The target was a transposase IS200-like domain-containing protein from a Chitinophagaceae bacterium. Its binding site combined a helical face with neighboring strands and loops, and presented both nonpolar and charged side chains to the binder, a 117-residue nanobody.

Target sequence: MPINLKYQAPLEEGKCYHIFNRAHSKLRLFDHDAQYARFLQKTEEYLTEYLDFYAYTLIPNHFHFFIKVREIDEKIYRPDYISVDHFITEQLRSLFISHTAWTNKKYEVHGGLFSRPFRSVEVEGLDYYKRMMFYIHWNHVHHGMSADIHDHKFSSYHDYLYDVPSMIIKDPVFDWFGGKYNFFEEHKNQKDNYLSFKYSME

Starting nanobody: EVQLVESGGGLVQPGGSLRLSCVGSGRIFDIISVGWYRQAPGQEPEFLARISRYGYIEYADSVKGRFTISRDLAKSTVYLQMDYLKPEDTAVYYCNARLGRRFEEAWGQGTQVTVSS

Computed backbone of the complex, before any changes:
């Protein structure tokens, strides 16, 4: 069957991607702080050896990652996996399965939480990198969760702002903006622009 | 590398309390979570509690309600508050750090806790 490559871009070493998924109809991926915190812990356990994370946000009905695929020694995934794409896809699936199984057991519910396979979209070029940062960091405000970019603790904007220990790879991102000061100034100036970018990403 | 040092063990009467500390040094930014385990003579290590860098906390069923894990990031220290101690809690208590991308672990040398009437 043909695959819609717009939303299922193969994961290739050295390339950057927007990774996202959402809850099944009328369900939430996250209702409690423990779900957010555990999802981030499991993200580190399954993925950060293989992916550089530049941004994330977790909101009740969906999540967004902005990542770069690392160079991965073939000995890590062969012969059990046929490609880097296959290997990383299975690590992402393990994350989602772990979250679903734990959530169902912890809160005595059942059934799938995620409505579809995750989506991946290649992010190319510095302009797109910066717009993806803005999109992800303003996402919780766009969805009406909060009034300001800094109000959501399960957004990587918090990790950049407070310089806490984090899975986020910060130095390359600061270089994209010409420094840490410019990073924050440009983010603040983008409050109204995220709506137009959102339509292009959905 | 990462080094861990436990302290706060000792002798306590049943029903008493102790607070253990685990101080980390070295490459502490690589630590993704810190946990506590205990081992009595002739037994396998038993998981007790773990706290991740994003604040997820997990407890073993055997200690829920009596033990509390917490941290002070400024001091690079993780604590285990142990209340309502029983003779069965007598063991050497170890802290364990799980490290970032390589999923490596570091262990402290342990601190003795003895609960005796």
């Amino acid at each position: 069957m043909p695959i819609n490559l717009k939303y299922q871009a193969p994961l290739e070493e050295g390339k950057c991607y927007h990774i996202f998924n959402r809850a099944h109809s009328k369900l939430r991926l996250f209702d409690h702080d423990a779900q957010y915190a555990r999802f981030l812990q499991k993200t580190e356990e399954y993925l950060t050896e293989y992916l550089d994370f530049y941004a994330y946000t977790l909101i009740p009905n969906h999540f967004h990652f902005f990542i770069k695929v690392r160079e991965i020694d073939e000995k890590i995934y062969r012969p059990d996996y046929i490609s880097v794409d296959h290997f990383i896809t299975e690590q992402l699936r393990s994350l989602f399965i772990s979250h679903t199984a734990w959530t169902n057991k912890k809160y005595e519910v059942h059934g799938g939480l995620f409505s579809r396979p995750f989506r991946s979209v290649e992010v190319e070029g510095l302009d797109y990198y910066k717009r993806m940062m803005f999109y992800i960091h303003w996402n919780h405000v766009h969805h009406g969760m909060s009034a300001d970019i800094h109000d959501h603790k399960f957004s990587s904007y918090h990790d950049y702002l407070y310089d806490v220990p984090s899975m986020i790879i910060k130095d390359p991102v600061f270089d994209w903006f010409g420094g840490k000061y410019n990073f924050f100034e440009e983010h603040k100036n983008q409050k109204d622009n995220y709506l137009s970018f959102k339509y292009s990403m959905e | 590398e990462v080094q861990l040092v436990e302290s706060g063990g000792g002798l306590v009467q049943p029903g008493g309390s102790l607070r253990l500390s685990c101080v980390g040094s070295g490459r502490i930014f690589d630590i993704i979570s810190v946990g506590w385990y205990r081992q009595a003579p002739g037994q396998e290590p038993e998981f007790l509690a773990r706290i991740s860098r994003y604040g997820y906390i997990e407890y073993a069923d055997s200690v829920k309600g009596r033990f509390t894990i917490s941290r002070d990031l400024a001091k690079s220290t993780v604590y285990l508050q142990m209340d309502y101690l029983k003779p069965e809690d007598t063991a050497v208590y170890y802290c364990n750090a799980r490290l970032g991308r390589r999923f490596e672990e570091a262990w402290g040398q342990g601190t003795q806790v003895t609960v005796s009437s």

All structures and effects on binding were computed, not measured. Residues are numbered sequentially along each chain, without an antibody numbering scheme.

In the starting model, the binder's CDR2 lay against the target's helical face, around Ala37, Gln41 and Glu44, while CDR3 reached target Asp52 and Arg70. Each mutant was built on the baseline, the best design up to that point, and replaced it only if predicted to bind better. All mutations were in the binder.

## Mutant 1

The Y56Q/R101Y variant was predicted to engage the target far less strongly than the starting design. In CDR2, Tyr56 had packed against target Ala37, Arg38 and Trp102 and hydrogen-bonded to the tryptophan. In CDR3, Arg101 had formed a salt bridge with target Asp52. The mutant gave up both the ring at 56 and the charge at 101, and could not be placed reliably on the target.

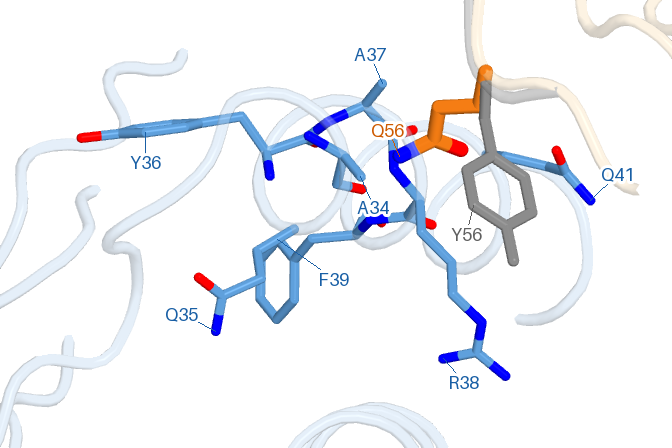
Y56Q overlaid on the earlier pose near target Ala37, Arg38 and Gln41, with the old side chain gray, the new one orange and target residues blue. Each close-up shows one of several predicted models, with close polar atoms joined by dashes; the discussion ignores those that don't recur across predictions.

## Mutant 2

Our calculations indicated that S52A/F103V favored complex formation, and it became the baseline. In CDR2, Ala52 packed against target Gln41 as serine had, suggesting that the hydroxyl was dispensable. CDR3 position 103 made no persistent contact before or after. Elsewhere, binder Tyr54 gained packing against target Asp159, but neither mutation could be credited alone.

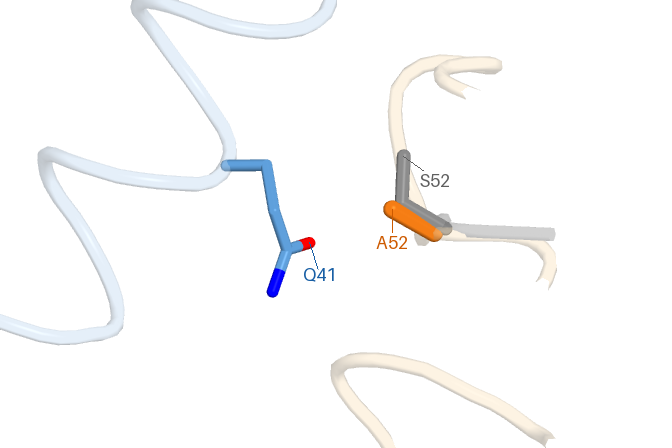
S52A beside target Gln41.

## Mutant 3

R102G/V103R/E104G was a large predicted gain for binding and was carried forward. None of these CDR3 positions had held a steady contact, and afterward only Gly102 grazed the target, at Glu49. However, binder Arg98 gained a salt bridge with target Glu45, and Arg101 gained packing against target Thr48. The glycines may have let the loop settle closer, although the three mutations were not separated.

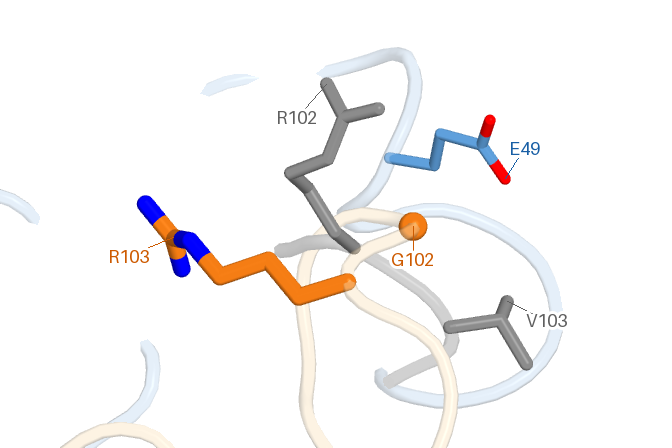
R102G and V103R, shown with target Glu49.

## Mutant 4

Against the target, R98V/R101K made for a worse binder in the model. Valine lost the salt bridge from position 98 to target Glu45. Lys101 still packed against target Thr48 but lost the salt bridge to Asp52 and the packing on Arg70, while remaining near that arginine's like charge. Lysine's shorter reach may explain why a positive charge alone did not preserve these contacts.

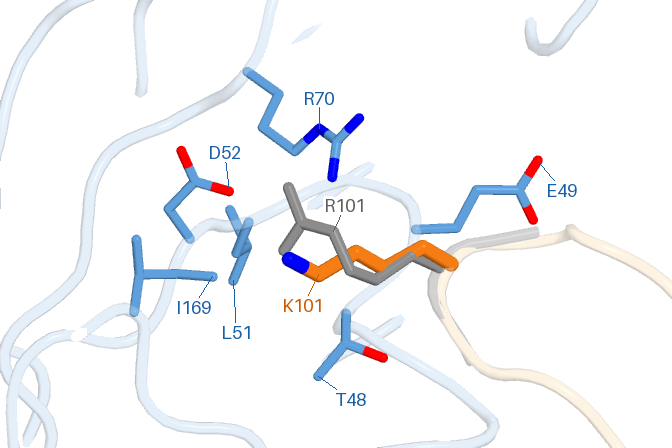
R101K among target Thr48, Asp52 and Arg70.

## Mutant 5

Y54H/Y56S/R101Y was predicted to leave the nanobody a much weaker binder. In CDR2, Tyr54 had packed against target Leu40, Glu44 and Met167 and hydrogen-bonded to Asp159, Ser166 and the Met167 backbone. Histidine is probably too short to span that network, and the ring at 56 and charge at 101 were removed as well. No dependable binding mode emerged.

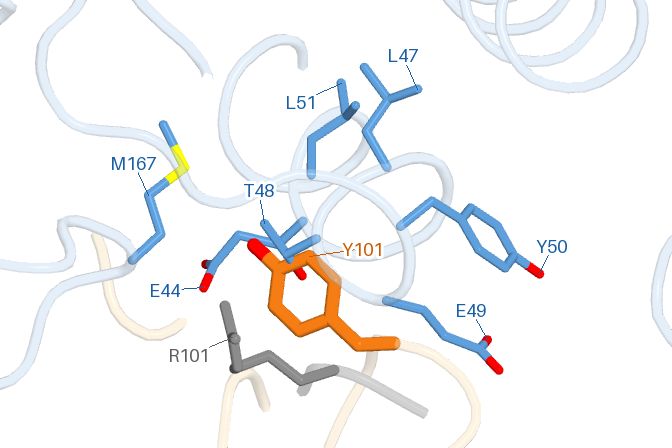
R101Y overlaid on the earlier pose near target Glu44, Thr48 and Glu49.

## Mutant 6

The Y54W/Y56D/R101W variant engaged the target far less strongly than the baseline in our calculations, and its placement was uncertain. Tryptophan offers a larger ring, but supplies neither the hydroxyl of Tyr54 nor the charge that paired Arg101 with target Asp52. Asp56 also put a short, charged group where a ring had covered target Ala37.

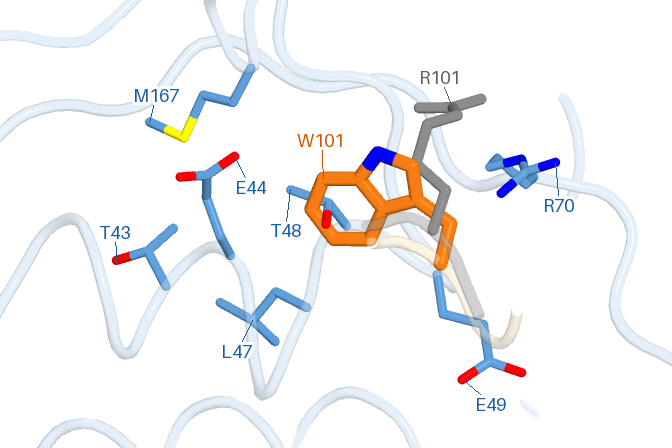
R101W overlaid on the earlier pose near target Thr48, Glu49 and Arg70.

## Mutant 7

Our calculations indicated that I32Y/R53N/Y56M strongly disfavored complex formation. Ile32 of CDR1 had packed against target Glu44. Arg53 of CDR2 had formed a salt bridge with that glutamate, packed against Pro165 and Ser166, and hydrogen-bonded to the Ser166 backbone. Asparagine lacks the length and charge for this role, and methionine lacks the flat face of Tyr56. The model found no clear orientation.

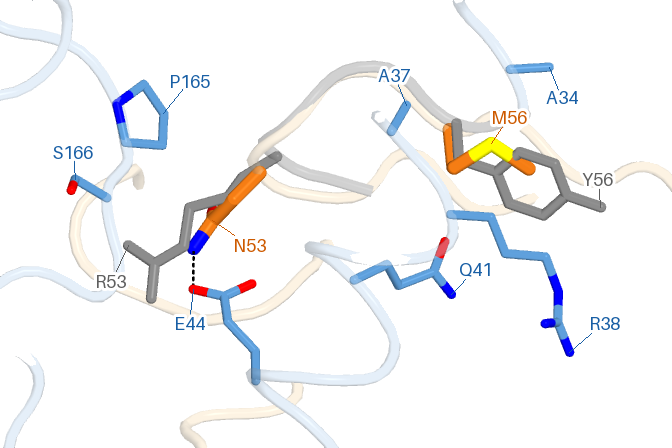
Y56M and R53N with target Ala37, Arg38, Glu44 and Ser166.

## Mutant 8

R53L/Y56L/G102S was a large computed loss for binding. Leucine could provide neither the salt bridge from position 53 to target Glu44 nor the hydrogen bond to Ser166. The ring at 56 was also removed, and serine replaced a glycine that had only brushed target Glu49. Without a reliable complex, their contributions could not be distinguished.

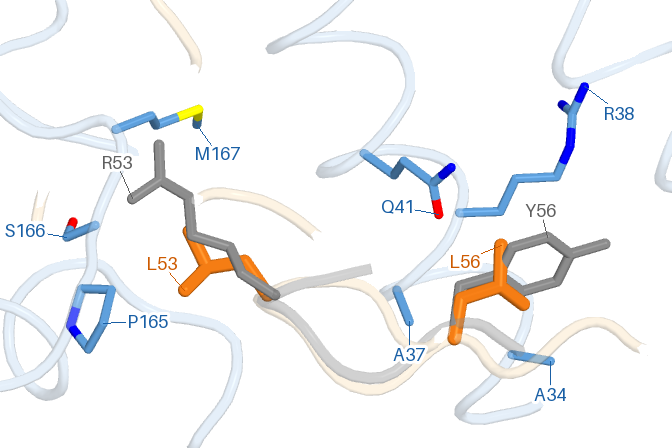
R53L and Y56L with target Ala37, Arg38, Pro165 and Ser166.

## Mutant 9

Against the target, Y56N/R98A made for a much worse predicted binder. Asn56 still touched target Ala37 and gained a hydrogen bond to Gln41, but no longer reached Arg38 or Trp102. Ala98 lost the salt bridge to target Glu45. Binder Tyr54 and Arg101 also stopped packing against target Met167 and Arg70, respectively. The new hydrogen bond apparently did not offset this wider loosening.

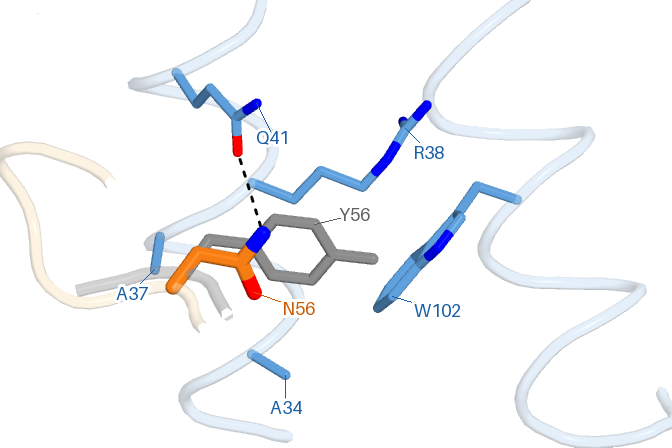
Y56N among target Ala37, Arg38, Gln41 and Trp102.

## Mutant 10

I32H/Y56Q was predicted to leave the nanobody a far weaker binder, with no well-defined position on the target. Histidine replaced the aliphatic side chain that had rested on target Glu44, and glutamine replaced the ring against Ala37, Arg38 and Trp102. Both mutations made packing residues more polar, which may have hindered their burial.

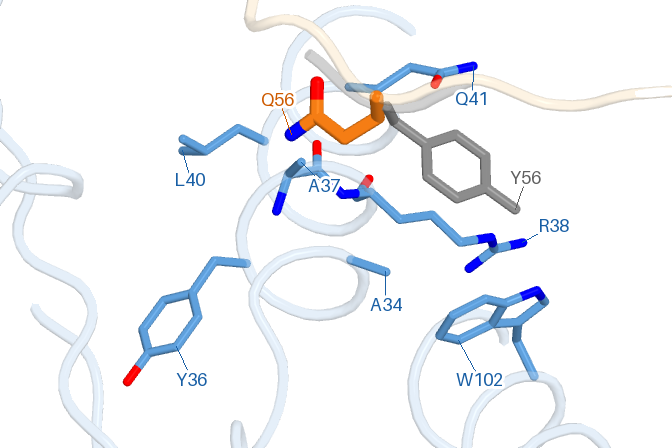
Y56Q overlaid on the earlier pose near target Ala37, Arg38 and Trp102.

## Mutant 11

The G55N/Y56L variant was computed to engage the target much less strongly than the baseline. Gly55 of CDR2 had made only glancing contact with target Ala37. A side chain there may have crowded the helix or altered the CDR2 turn, but the adjacent ring was lost too, and the modelled complex was too uncertain to settle the cause.

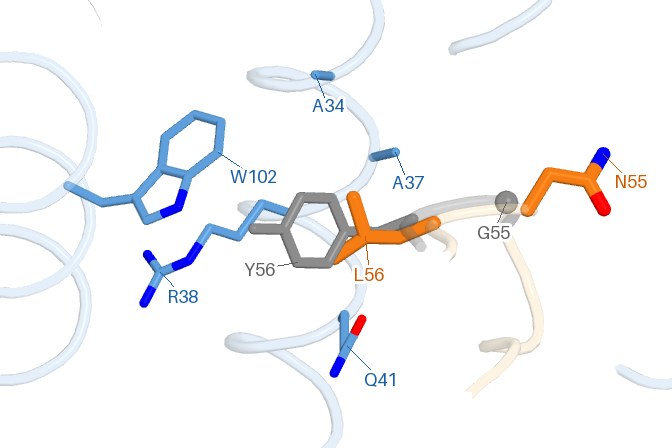
Y56L and G55N beside target Ala37, Arg38 and Trp102.

## Mutant 12

Our calculations indicated that Y56L/G102N heavily disfavored complex formation. Leu56 packed only against target Arg38, losing Ala37 and Trp102, which suggested that a hydrophobic side chain alone could not replace the ring. Asn102 merely skimmed target Glu49 and Tyr50, while neighboring Arg101 lost its salt bridge to target Asp52 and its packing on Thr48 and Arg70.

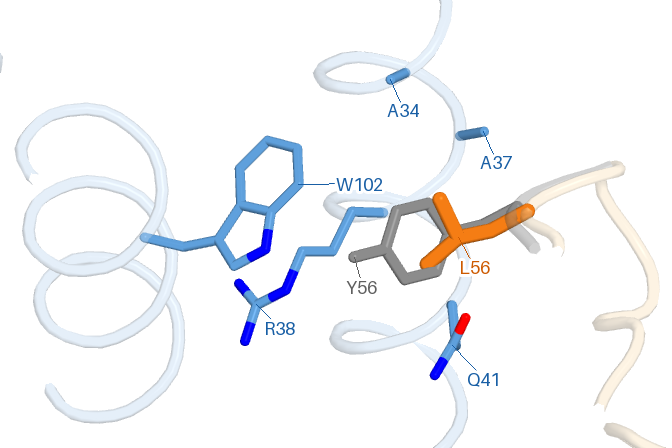
Y56L with target Ala37, Arg38 and Trp102.

## Mutant 13

I32V/R53K was a large predicted loss for binding. Val32 still packed against target Glu44, and Lys53 kept all the listed contacts of arginine, including the salt bridge. Elsewhere, binder Tyr54 lost packing on target Glu44 and Arg98 lost its salt bridge to Glu45. Binder Leu73 gained contact with target Pro165, and Arg101 a hydrogen bond to the Thr48 backbone. These mixed changes did not explain the size of the loss.

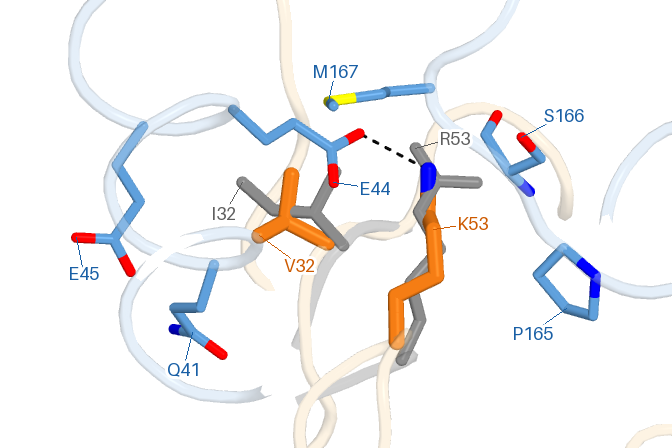
R53K and I32V near target Glu44, Pro165 and Ser166.

## Mutant 14

Against the target, F29E/Y54Q/Y56D made for a far worse binder in the model, and no trustworthy arrangement was obtained. Phe29 of CDR1 had packed against target Pro165, a typical pairing of an aromatic ring with proline. Replacing it and both interface tyrosines with polar or acidic residues probably removed too much packing surface.

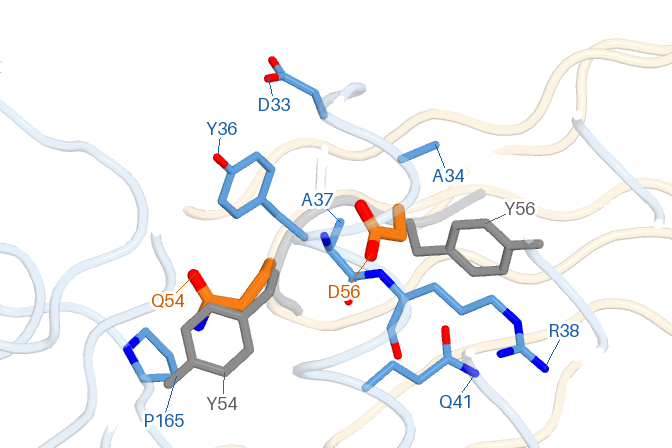
Y54Q and Y56D overlaid on the earlier pose near target Ala37, Arg38 and Pro165.

## Mutant 15

Y54W/G55Y was predicted to leave the nanobody a much weaker binder, and its docking remained unresolved. Tyr56 was retained, so that ring alone did not secure the interface. Tryptophan removed the Tyr54 hydroxyl, and both mutations added bulk that may not have fitted near target Leu40, Met167 and Ala37.

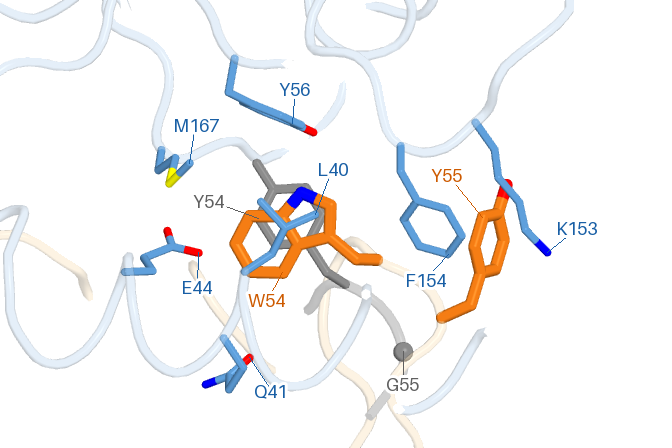
Y54W and G55Y with target Leu40, Gln41, Glu44 and Met167.

## Mutant 16

The I31L/G102K variant engaged the target far less strongly than the baseline in the prediction. CDR1 position 31 made no lasting contact in either form. Lys102 made a backbone hydrogen bond with target Glu49, and binder Leu73 reached target Pro165. However, Arg101 moved away from target Thr48, Asp52 and Arg70. As in mutant 12, replacing Gly102 may have reshaped this loop, although neither mutant isolated that change.

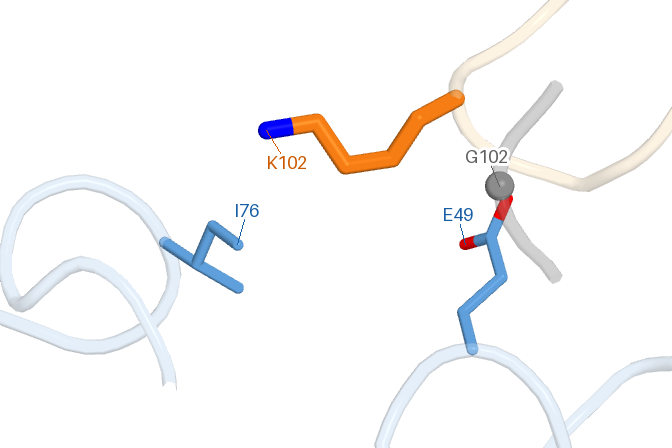
G102K near target Glu49 and Ile76.

## Mutant 17

Our calculations indicated that R53S/Y54F/G102R strongly disfavored complex formation. Ser53 could not form the salt bridge to target Glu44, and Phe54 lacked the hydroxyl available for hydrogen bonding around target Asp159, Ser166 and Met167. Position 102 also reverted to arginine. No convincing complex was modelled, so the cost of each change remained unknown.

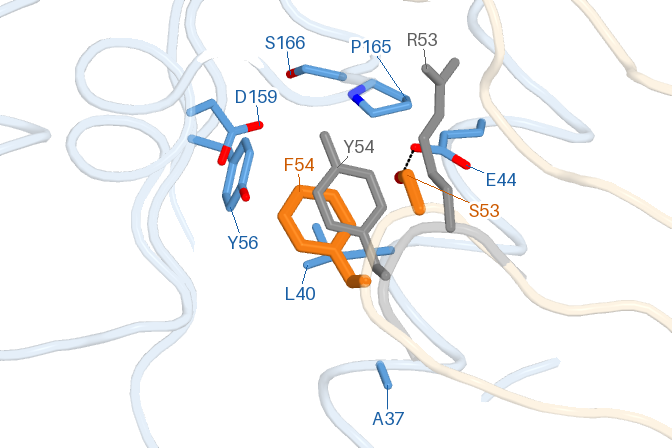
Y54F and R53S with target Glu44, Asp159 and Ser166.

## Mutant 18

Y56F/R98K was a predicted gain for binding and became the baseline. Phe56 lost the hydrogen bond to target Trp102 but kept the packing on Ala37, Arg38 and Trp102 and extended it to Ala34. Lys98 only grazed target Glu45, no longer forming a salt bridge. Neither polar interaction was therefore essential in the model. The ring appeared to be what mattered at 56, although the gain could not be assigned to one mutation.

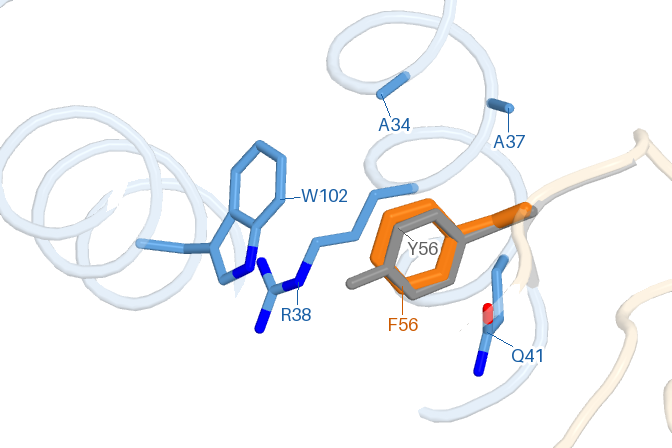
Y56F among target Ala34, Ala37, Arg38 and Trp102.

## Design implications

Mutant 18 was the best design overall, with a confidently modelled interface and far better predicted binding than the start. It carried S52A/Y56F/R98K/R102G/F103R/E104G.

Final nanobody: EVQLVESGGGLVQPGGSLRLSCVGSGRIFDIISVGWYRQAPGQEPEFLARIARYGFIEYADSVKGRFTISRDLAKSTVYLQMDYLKPEDTAVYYCNAKLGRGRGEAWGQGTQVTVSS

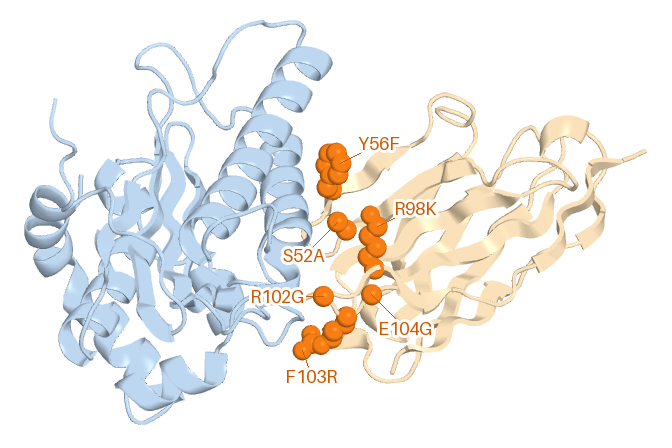
The final complex, with the target pale blue, the binder pale orange and side chains that differ from the start as orange spheres.

Every mutant combined several mutations, so preferences at single positions are inferences. The predictions favored an interface centered on CDR2. Binder Arg53 supplied a long, positive side chain for target Glu44 and the Ser166 backbone. Tyr54 supplied a ring against target Leu40 and Met167 and hydrogen bonds around Asp159 and Ser166. Position 56 called for phenylalanine or tyrosine against target Ala37, Arg38 and Trp102, with small residues nearby at 52 and 55.

On the flanks, the predictions favored keeping Phe29 on target Pro165, Ile32 on Glu44, and Arg101 paired with Asp52, in a CDR3 with glycines at 102 and 104. They argued against non-aromatic residues at 56, added bulk at 54, 55 or 102, and treating lysine as equivalent to arginine at 53 or 101.